# Interface chemistry of a minibinder against the bli-4 P/Homo B domain

A surface made of β-strands and loops poses a mixed chemical problem: a binder must cover nonpolar side chains while replacing the water around any polar groups it buries. The target here, the P/Homo B domain of the endoprotease bli-4 from Caenorhabditis elegans, presented such a surface.

Target sequence: TVPEQHICTYEYRLANPNPRPIVGRFQLNFTLDVNGCESGTPVLYLEHVQVHATVRYLKRGDLKLTLFSPSGTRSVLLPPRPQDFNANGFHKWPFLSVQQWGEDPRGTWLLMVESVTTNPAATGTFHDWTLLLYGTADP

The starting design was an 88-residue minibinder that could not be placed reliably on the target.

Starting sequence: MEAENYRVNITPEELAAIILLVQKVFGKEETRIFARWIYEILKNDEKKLDEFVENIEKKMKSGDPKDAKVARRVLKIFREVVREERAR

Structure prediction before any mutation:
Amino acid sequence: TVPEQHICTYEYRLANPNPRPIVGRFQLNFTLDVNGCESGTPVLYLEHVQVHATVRYLKRGDLKLTLFSPSGTRSVLLPPRPQDFNANGFHKWPFLSVQQWGEDPRGTWLLMVESVTTNPAATGTFHDWTLLLYGTADP
Amino acid sequence: MEAENYRVNITPEELAAIILLVQKVFGKEETRIFARWIYEILKNDEKKLDEFVENIEKKMKSGDPKDAKVARRVLKIFREVVREERAR
Repeated sequence: TVPEQHICTYEYRLANPNPRPIVGRFQLNFTLDVNGCESGTPVLYLEHVQVHATVRYLKRGDLKLTLFSPSGTRSVLLPPRPQDFNANGFHKWPFLSVQQWGEDPRGTWLLMVESVTTNPAATGTFHDWTLLLYGTADP
Repeated sequence: MEAENYRVNITPEELAAIILLVQKVFGKEETRIFARWIYEILKNDEKKLDEFVENIEKKMKSGDPKDAKVARRVLKIFREVVREERAR
């Protein structure tokens, strides 16, 4: 039989200021400690992960998002895109990675949010993010 | 806990340019967020606070009507925020 997929959700709450002003080239590193699933059936064998993030920034294409799993798997969720001139950013945008297939999600996750802009006056706000773990309790 | 490489040694002139752009691109709500942040940076340095306000006032006097309108809106919002923060 095929194990049923479950979802564990971890919301990250920014400390003040919230939303956080961001200016020019920046790098924000966020950690989340995952030790199980608060709402019931645990996810112990990952199938995929999502990061839902909200950020506004003068040039959306200058943003880069990178996720590091507890086992050290590095996933570029969002590469820089020079032709993306959108100034409204991302609103609860579901970034997805399958690179963690089969991993144990327990431990420290790191989300790196950065801008590669050359414009020191580039501005925006970082609002929030959520880690969604999709997988099974059994292999 | 977030780790940050964000530096706070931005000049009053740069801060003025930033908040003017925020109002022009994002609007009132983001401008208030930036106004509070700027006031927190500058509130204990009256010379820099004066320089910040002067740079916005220069844009109010510019020949471009759109720039002048943005500057007036920013200054109104900044003064509202200062009043709010001083009342706390």

All structures and effects on binding were computed, and none was measured. Each step altered the parent sequence, meaning the best design up to that point. Residues belong to the binder unless identified as the target's.

## Step 1: F26Q+F34Y

These substitutions made two phenylalanines more polar, F26 in the first helix and F34 in the second. Neither had assignable contacts. With F26Q+F34Y, the binder was predicted to bind the target less avidly, and the pair was dropped. No dependable pose emerged to explain the loss.

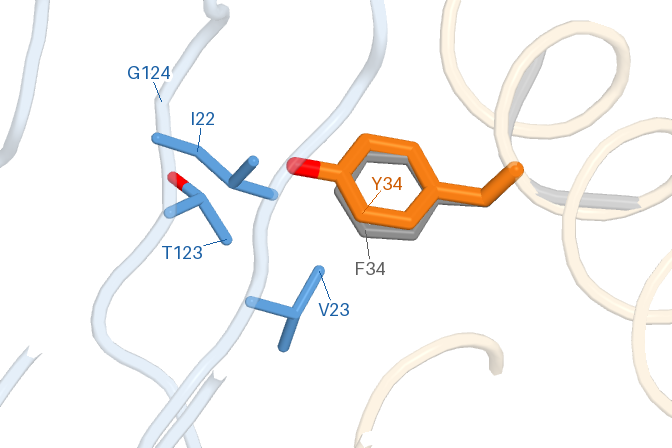
F34Y near target I22, V23, T123 and G124, with the old side chain in gray, the new one in orange and target residues in blue. In every panel, a dashed line is a polar contact in that particular model; some don't hold up in repeat predictions, and the text doesn't count them.

## Step 2: F34Y+W37F

F34Y returned alongside a smaller ring at W37, also in the second helix and also without known partners. Once both were introduced, the design became a weaker binder in the model and was set aside. Its placement remained uncertain, and the two effects could not be separated.

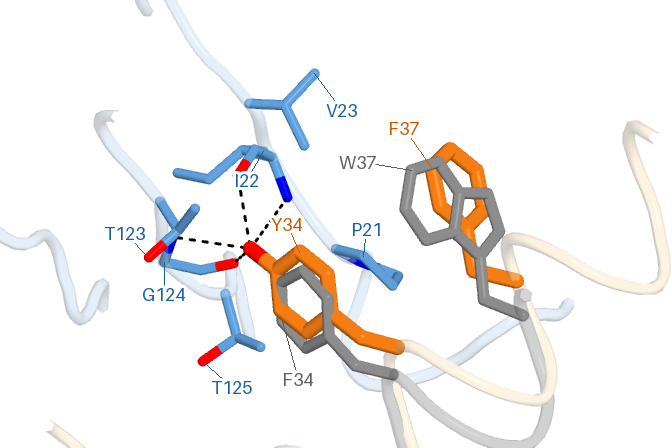
F34Y+W37F beside target P21, V23, G124 and T125.

## Step 3: V22A

V22, a first-helix residue with no established contacts, was trimmed to alanine. Applied to this binder, V22A was predicted to be roughly neutral and was not kept. The pose stayed unresolved, so removing bulk here was apparently not enough to settle it.

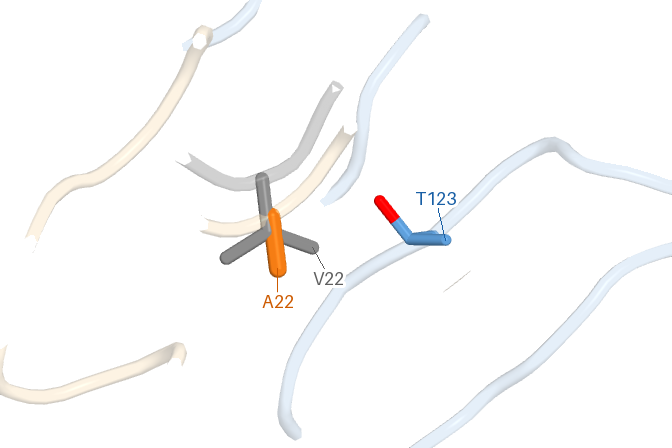
V22A next to target T123.

## Step 4: E2D+N5M+W37L

E2D and N5M altered the binder's N-terminal strand, while W37L removed an aromatic ring. The old residues' partners were still unknown. Modeling suggested that the binder lost affinity, and the starting design remained the parent sequence. Without a credible complex, the cause was unclear.

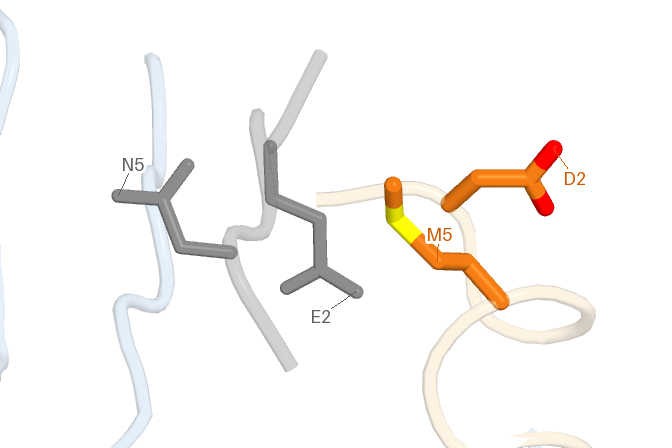
E2D+N5M, with no target residue near enough to be drawn.

## Step 5: E2Q+V22N

Neutral amides replaced the acidic E2 and the nonpolar V22, neither of which had a defined partner. With E2Q+V22N, the binder was expected to bind more avidly, and it became the parent sequence.

An interface could now be read: Q2 lay against target Y12, and N22 hydrogen-bonded to target T123. Asparagine offered a polar group that valine and alanine lacked, which may have helped position the first helix, although E2Q could also have contributed.

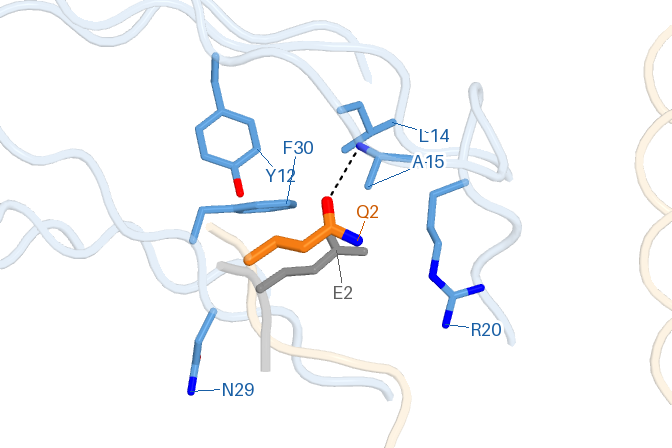
E2Q among target Y12, L14, R20 and F30.

## Step 6: V25Y+W37D

V25, in the first helix, had rested on target L58, and W37 had covered target P21 and V23. Once V25Y+W37D was introduced, the design became a far weaker binder by prediction and was discarded. It no longer had a reliable pose. A short, charged aspartate probably suited the nonpolar proline and valine poorly, though tyrosine may also have crowded target L58.

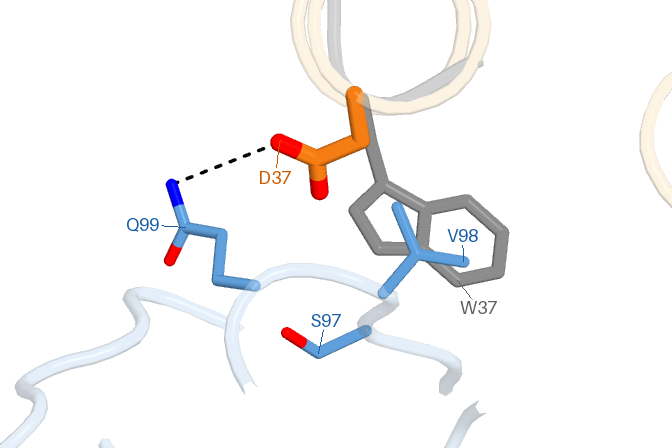
W37D with target S97, V98 and Q99.

## Step 7: M1V+E30S

M1 had only grazed target Y12 and T31. E30, in the second helix, had formed a salt bridge with target R56 and a hydrogen bond to target T125. M1V+E30S was predicted to be slightly beneficial for binding and was carried forward.

V1 met target D33 through packing and a backbone hydrogen bond, while S30 merely brushed target T125. L21 gained contact with target T123 as F34 lost it. The salt bridge thus seemed dispensable, perhaps because the new contacts offset it.

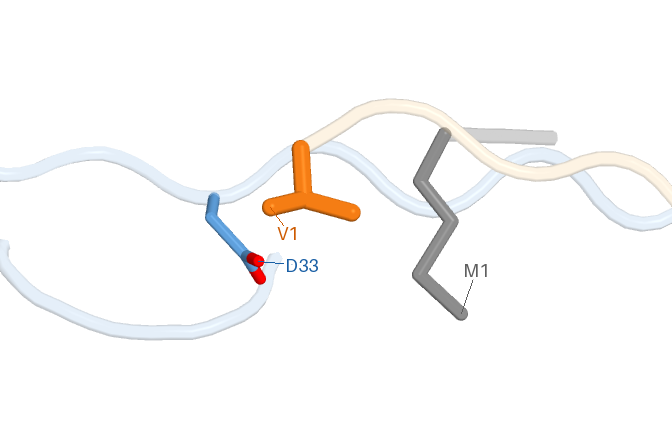
M1V beside target D33.

## Step 8: W37F

W37, which lay over target P21 and V23, was changed on its own to phenylalanine. Modeling suggested that, upon W37F, the binder lost much of its affinity, so tryptophan stayed.

The variant could not be placed with confidence. This isolated substitution showed that an aromatic ring alone was insufficient in the model. The larger indole probably covered the proline and valine in a way that a phenyl ring could not.

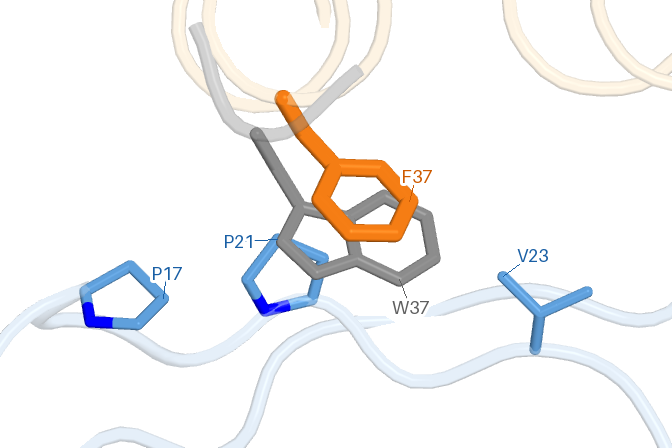
W37F near target P17, P21 and V23.

## Step 9: Y6I+I18V+W37I

Y6, on the strand, had hydrogen-bonded to the backbone of target V23 and touched target F26 and L28. I18, in the first helix, had contacted target V23 and A121, and W37 had covered target P21 and V23. With Y6I+I18V+W37I, predicted binding was far less avid, and the set was rejected.

The defined pose disappeared. Losing the indole could have sufficed, given step 8, so little could be inferred about the other positions.

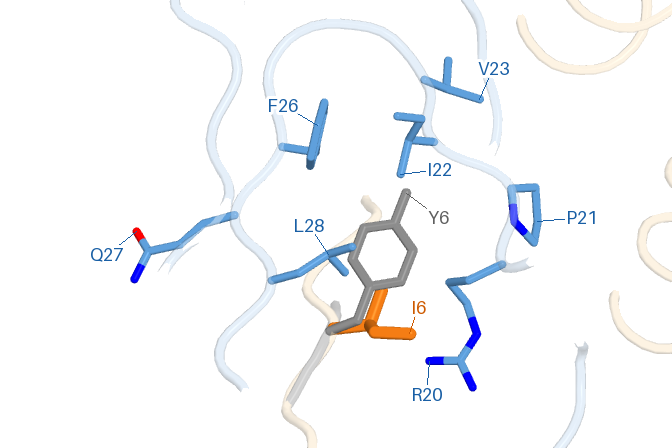
Y6I beside target P21, V23, F26 and L28.

## Step 10: Q2Y+N5G

Q2 had hydrogen-bonded to the backbone of target E11 and R13 and leaned on target Y12, R13 and L32. N5 had paired its backbone with target N29. Once Q2Y+N5G was introduced, modeled binding became neither tighter nor weaker, and the parent sequence stood.

Y2 lay against target Y12, L14, A15 and F30 and hydrogen-bonded to the nearby backbone. G5 scarcely reached target Q27, but A3 took over the pairing with target N29. The strand appeared to exchange one set of contacts for a comparable one.

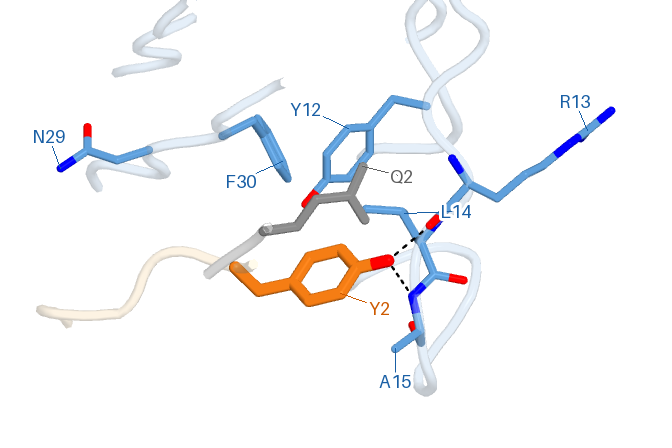
Q2Y among target Y12, R13, L14, A15 and F30.

## Step 11: I10W+F26E

I10, in the loop after the strand, had touched target V23, while F26 had nestled against target R56, Y57 and T123. Applied to this binder, I10W+F26E was predicted to be highly detrimental and was dropped.

No trustworthy pose remained. Glutamate might have paired with the arginine, but it probably could not replace a ring lying against arginine and tyrosine. The bulk of W10 was another possible cause.

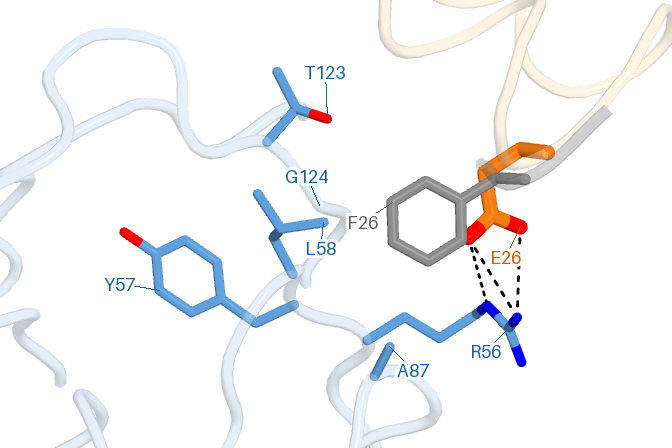
F26E near target R56, Y57, L58 and T123.

## Step 12: Y6D+F34Y

Y6 had engaged target V23, F26 and L28, and F34 had sat against target P21, V23, G124 and T125. Modeling suggested that, upon Y6D+F34Y, the binder lost affinity, and neither substitution was kept.

The placement became uncertain. Every variant containing F34Y had fared worse, hinting that its hydroxyl was poorly accommodated. It had never appeared alone, however, and here Y6D also removed an aromatic contact.

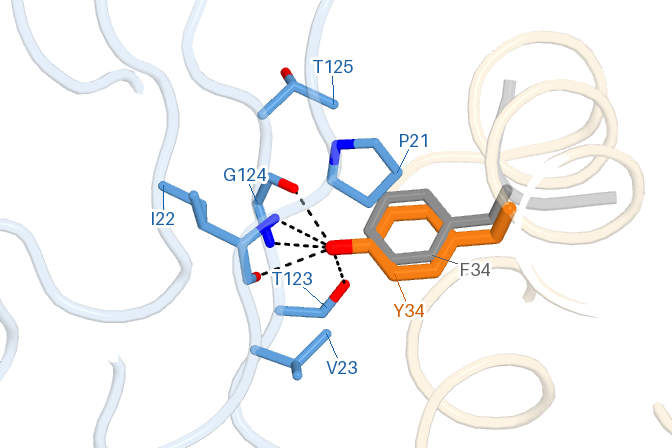
F34Y with target P21, V23, G124 and T125.

## Step 13: Q2D+E14Y+I33V

Q2 had contacted target E11 through R13 and L32. E14, in the first helix, had no steady partner, and I33, in the second, had rested on target P19 and P21. With Q2D+E14Y+I33V, the binder was predicted to bind more avidly and became the parent sequence.

D2 formed a salt bridge with target R20, hydrogen-bonded to target Y12 and touched target F30. Y14 covered target V23 and P120 and hydrogen-bonded to that proline's backbone, while V33 kept the old contacts. A3 and N5 gained backbone pairing with target N29 and Q27, and Y6 bonded to the backbone of target P21. Charge pairing, aromatic packing and strand alignment were all plausible contributors, but none was isolated.

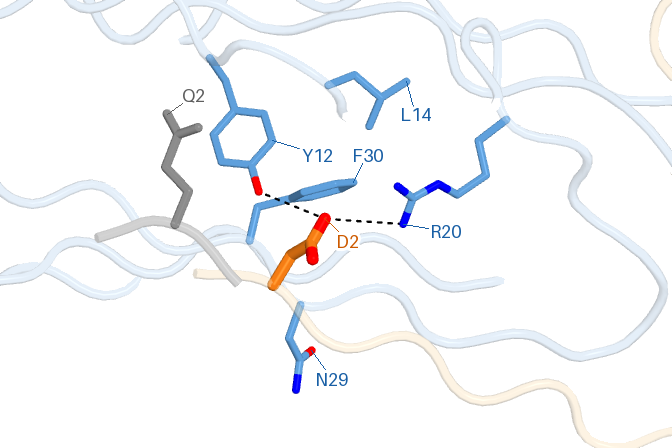
Q2D beside target Y12, R20 and F30.

## Step 14: N5E+Y14D+N22I

N5 had paired with the backbone of target Q27, Y14 had covered target V23 and P120, and N22 had hydrogen-bonded to target T123. Once N5E+Y14D+N22I was introduced, computed binding became far weaker, and the set was discarded.

The pose was lost. Glutamate could in principle have preserved the backbone pairing, so removal of the Y14 ring or the N22 amide seemed the likelier cause.

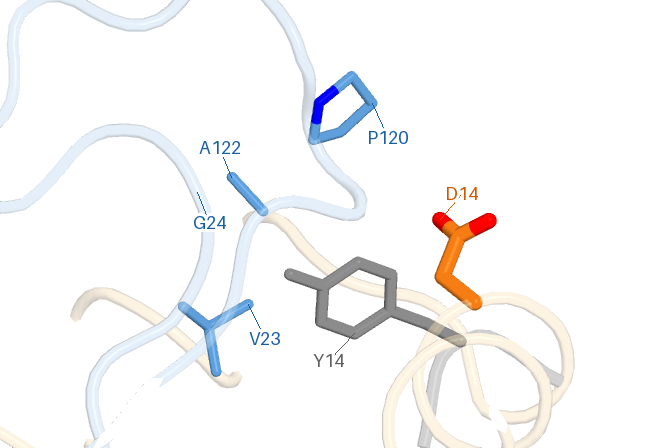
Y14D near target V23, G24, P120 and A122.

## Step 15: N5M+F34L

N5 had bonded through its backbone to target Q27, and F34 had pressed against target P21, V23 and G124. N5M+F34L was predicted to be strongly detrimental to binding and was not retained.

The model gave no dependable placement. Branched leucine may have fitted poorly where a flat ring had lain. Together with the F34Y variants, this suggested a close fit for phenylalanine, although N5M could not be excluded as a cause.

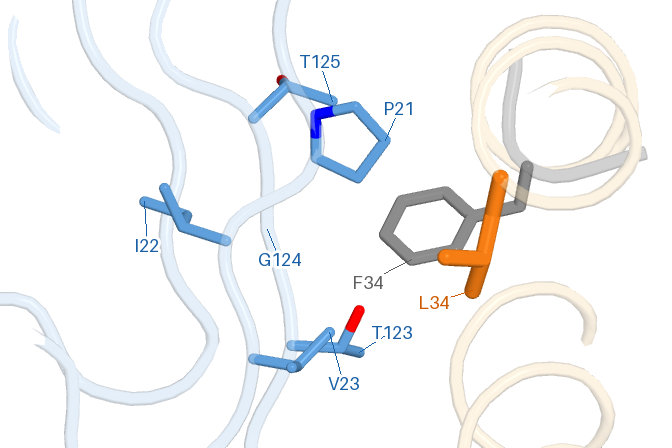
F34L beside target P21, V23, T123 and G124.

## Step 16: A3P+R7I+I18V

A3 had paired with target N29, and loop residue R7 had met target R25 through backbone bonding and packing. I18 had touched target A121 and T123. Modeling suggested that, upon A3P+R7I+I18V, the binder retained about the same affinity, so the parent sequence was unchanged.

P3, which lacks an amide hydrogen, lost the pairing. I7 kept the contacts with target R25 and added target F26, while V18 touched target V23 and A121. Gains and losses may have cancelled.

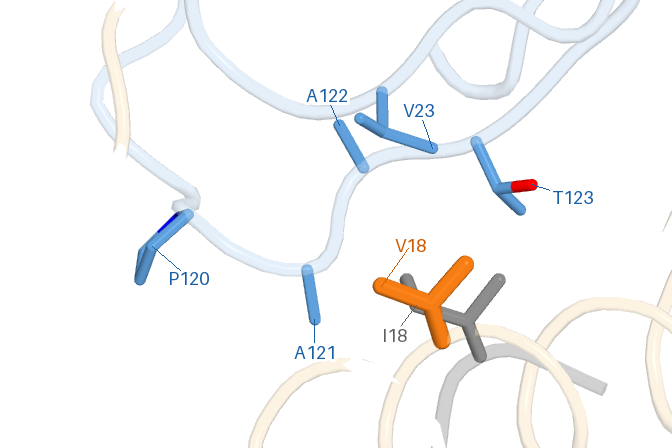
I18V among target V23, P120, A121 and T123.

## Step 17: V1M+V33I

Both substitutions restored starting residues. V1 had hydrogen-bonded through its backbone to target T31, and V33 had rested on target P19 and P21. With V1M+V33I, the binder was expected to bind much as before, and both valines stayed.

M1 lay against target R20, and I33 added target T125 to the proline contacts. A3 lost its pairing with target N29, and E4 its salt bridge with target R20. The even result suggested that I33V had not driven the gain in step 13.

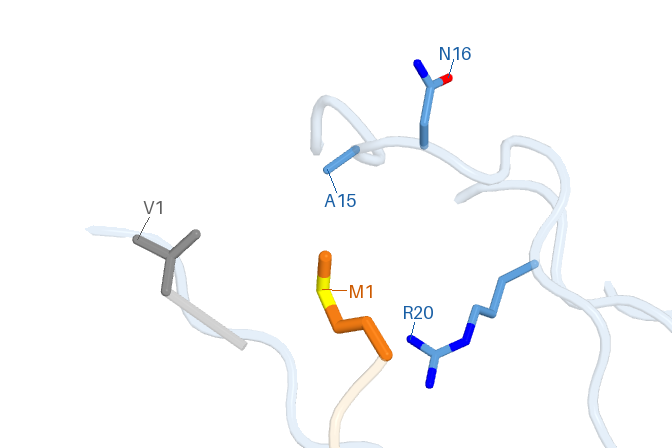
V1M near target A15, N16 and R20.

## Step 18: V1N+N5M

V1 and N5 had used their backbones to hold target T31 and Q27, respectively. Once V1N+N5M was introduced, predicted binding was neither tighter nor weaker, and the pair was not adopted.

N1 only skimmed target N29. M5 kept its backbone bond and reached target R20 and L28, though A3 and R7 lost their pairing. Tolerance of N5M here pointed to F34L as the more probable cause of the loss in step 15.

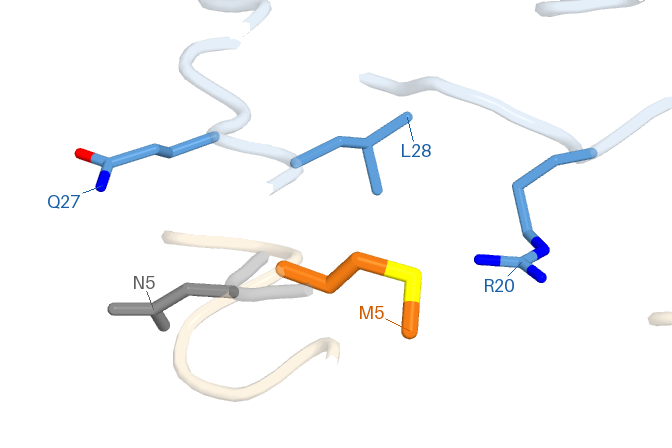
N5M beside target R20, Q27 and L28.

## Step 19: E4Q

E4, on the strand, had formed a salt bridge with target R20, and glutamine removed its charge at nearly constant size. Applied to this binder, E4Q was predicted to be beneficial for binding and was kept.

Q4 lay against target R20 and L28 and hydrogen-bonded to the backbone of target P21. An amide can donate a hydrogen bond to a carbonyl, which a carboxylate cannot, and it was probably easier to bury beside leucine. D2 still supplied a counter-charge for target R20.

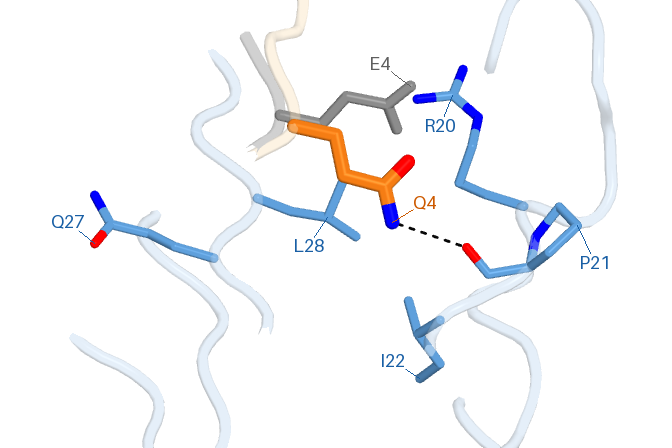
E4Q among target R20, P21 and L28.

## The resulting design

The best design came from step 19 and carried M1V+E2D+E4Q+E14Y+V22N+E30S+I33V relative to the start. Its predicted binding was far better, although confidence in the modeled interface was only moderate.

Final sequence: VDAQNYRVNITPEYLAAIILLNQKVFGKESTRVFARWIYEILKNDEKKLDEFVENIEKKMKSGDPKDAKVARRVLKIFREVVREERAR

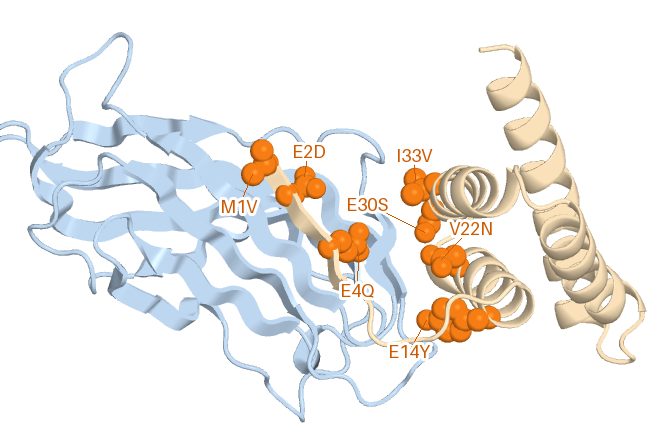
The final complex, with the target in pale blue, the binder in pale orange and the side chains that differ from the start as orange spheres.

## What this target wants from a binder

The predictions favored aromatic cover over target P21 and V23. Tryptophan at binder position 37 had the firmest support, since even phenylalanine caused a large loss. F34 on the same patch, Y14 toward target P120, Y6 on the strand and F26 against target R56 and Y57 also appeared valuable, though that evidence came from combined substitutions. Aliphatic residues at 18, 21, 25 and 33 completed the packing, with valine or isoleucine tolerated at 18 and 33.

The favored polar contacts were an acid at position 2 for target R20, an amide at 4 for the backbone of target P21, and asparagine at 22 for target T123. Of these, only E4Q was tested alone. Positions 1, 3, 5 and 7 paired through their backbones with target T31, N29, Q27 and R25, and accepted varied side chains.

The predictions disfavored variants that shrank the interface aromatics, replaced them with acids or added a hydroxyl to F34. Salt bridges did not always merit protection, as those of E30 and E4 were both given up in steps that improved predicted binding.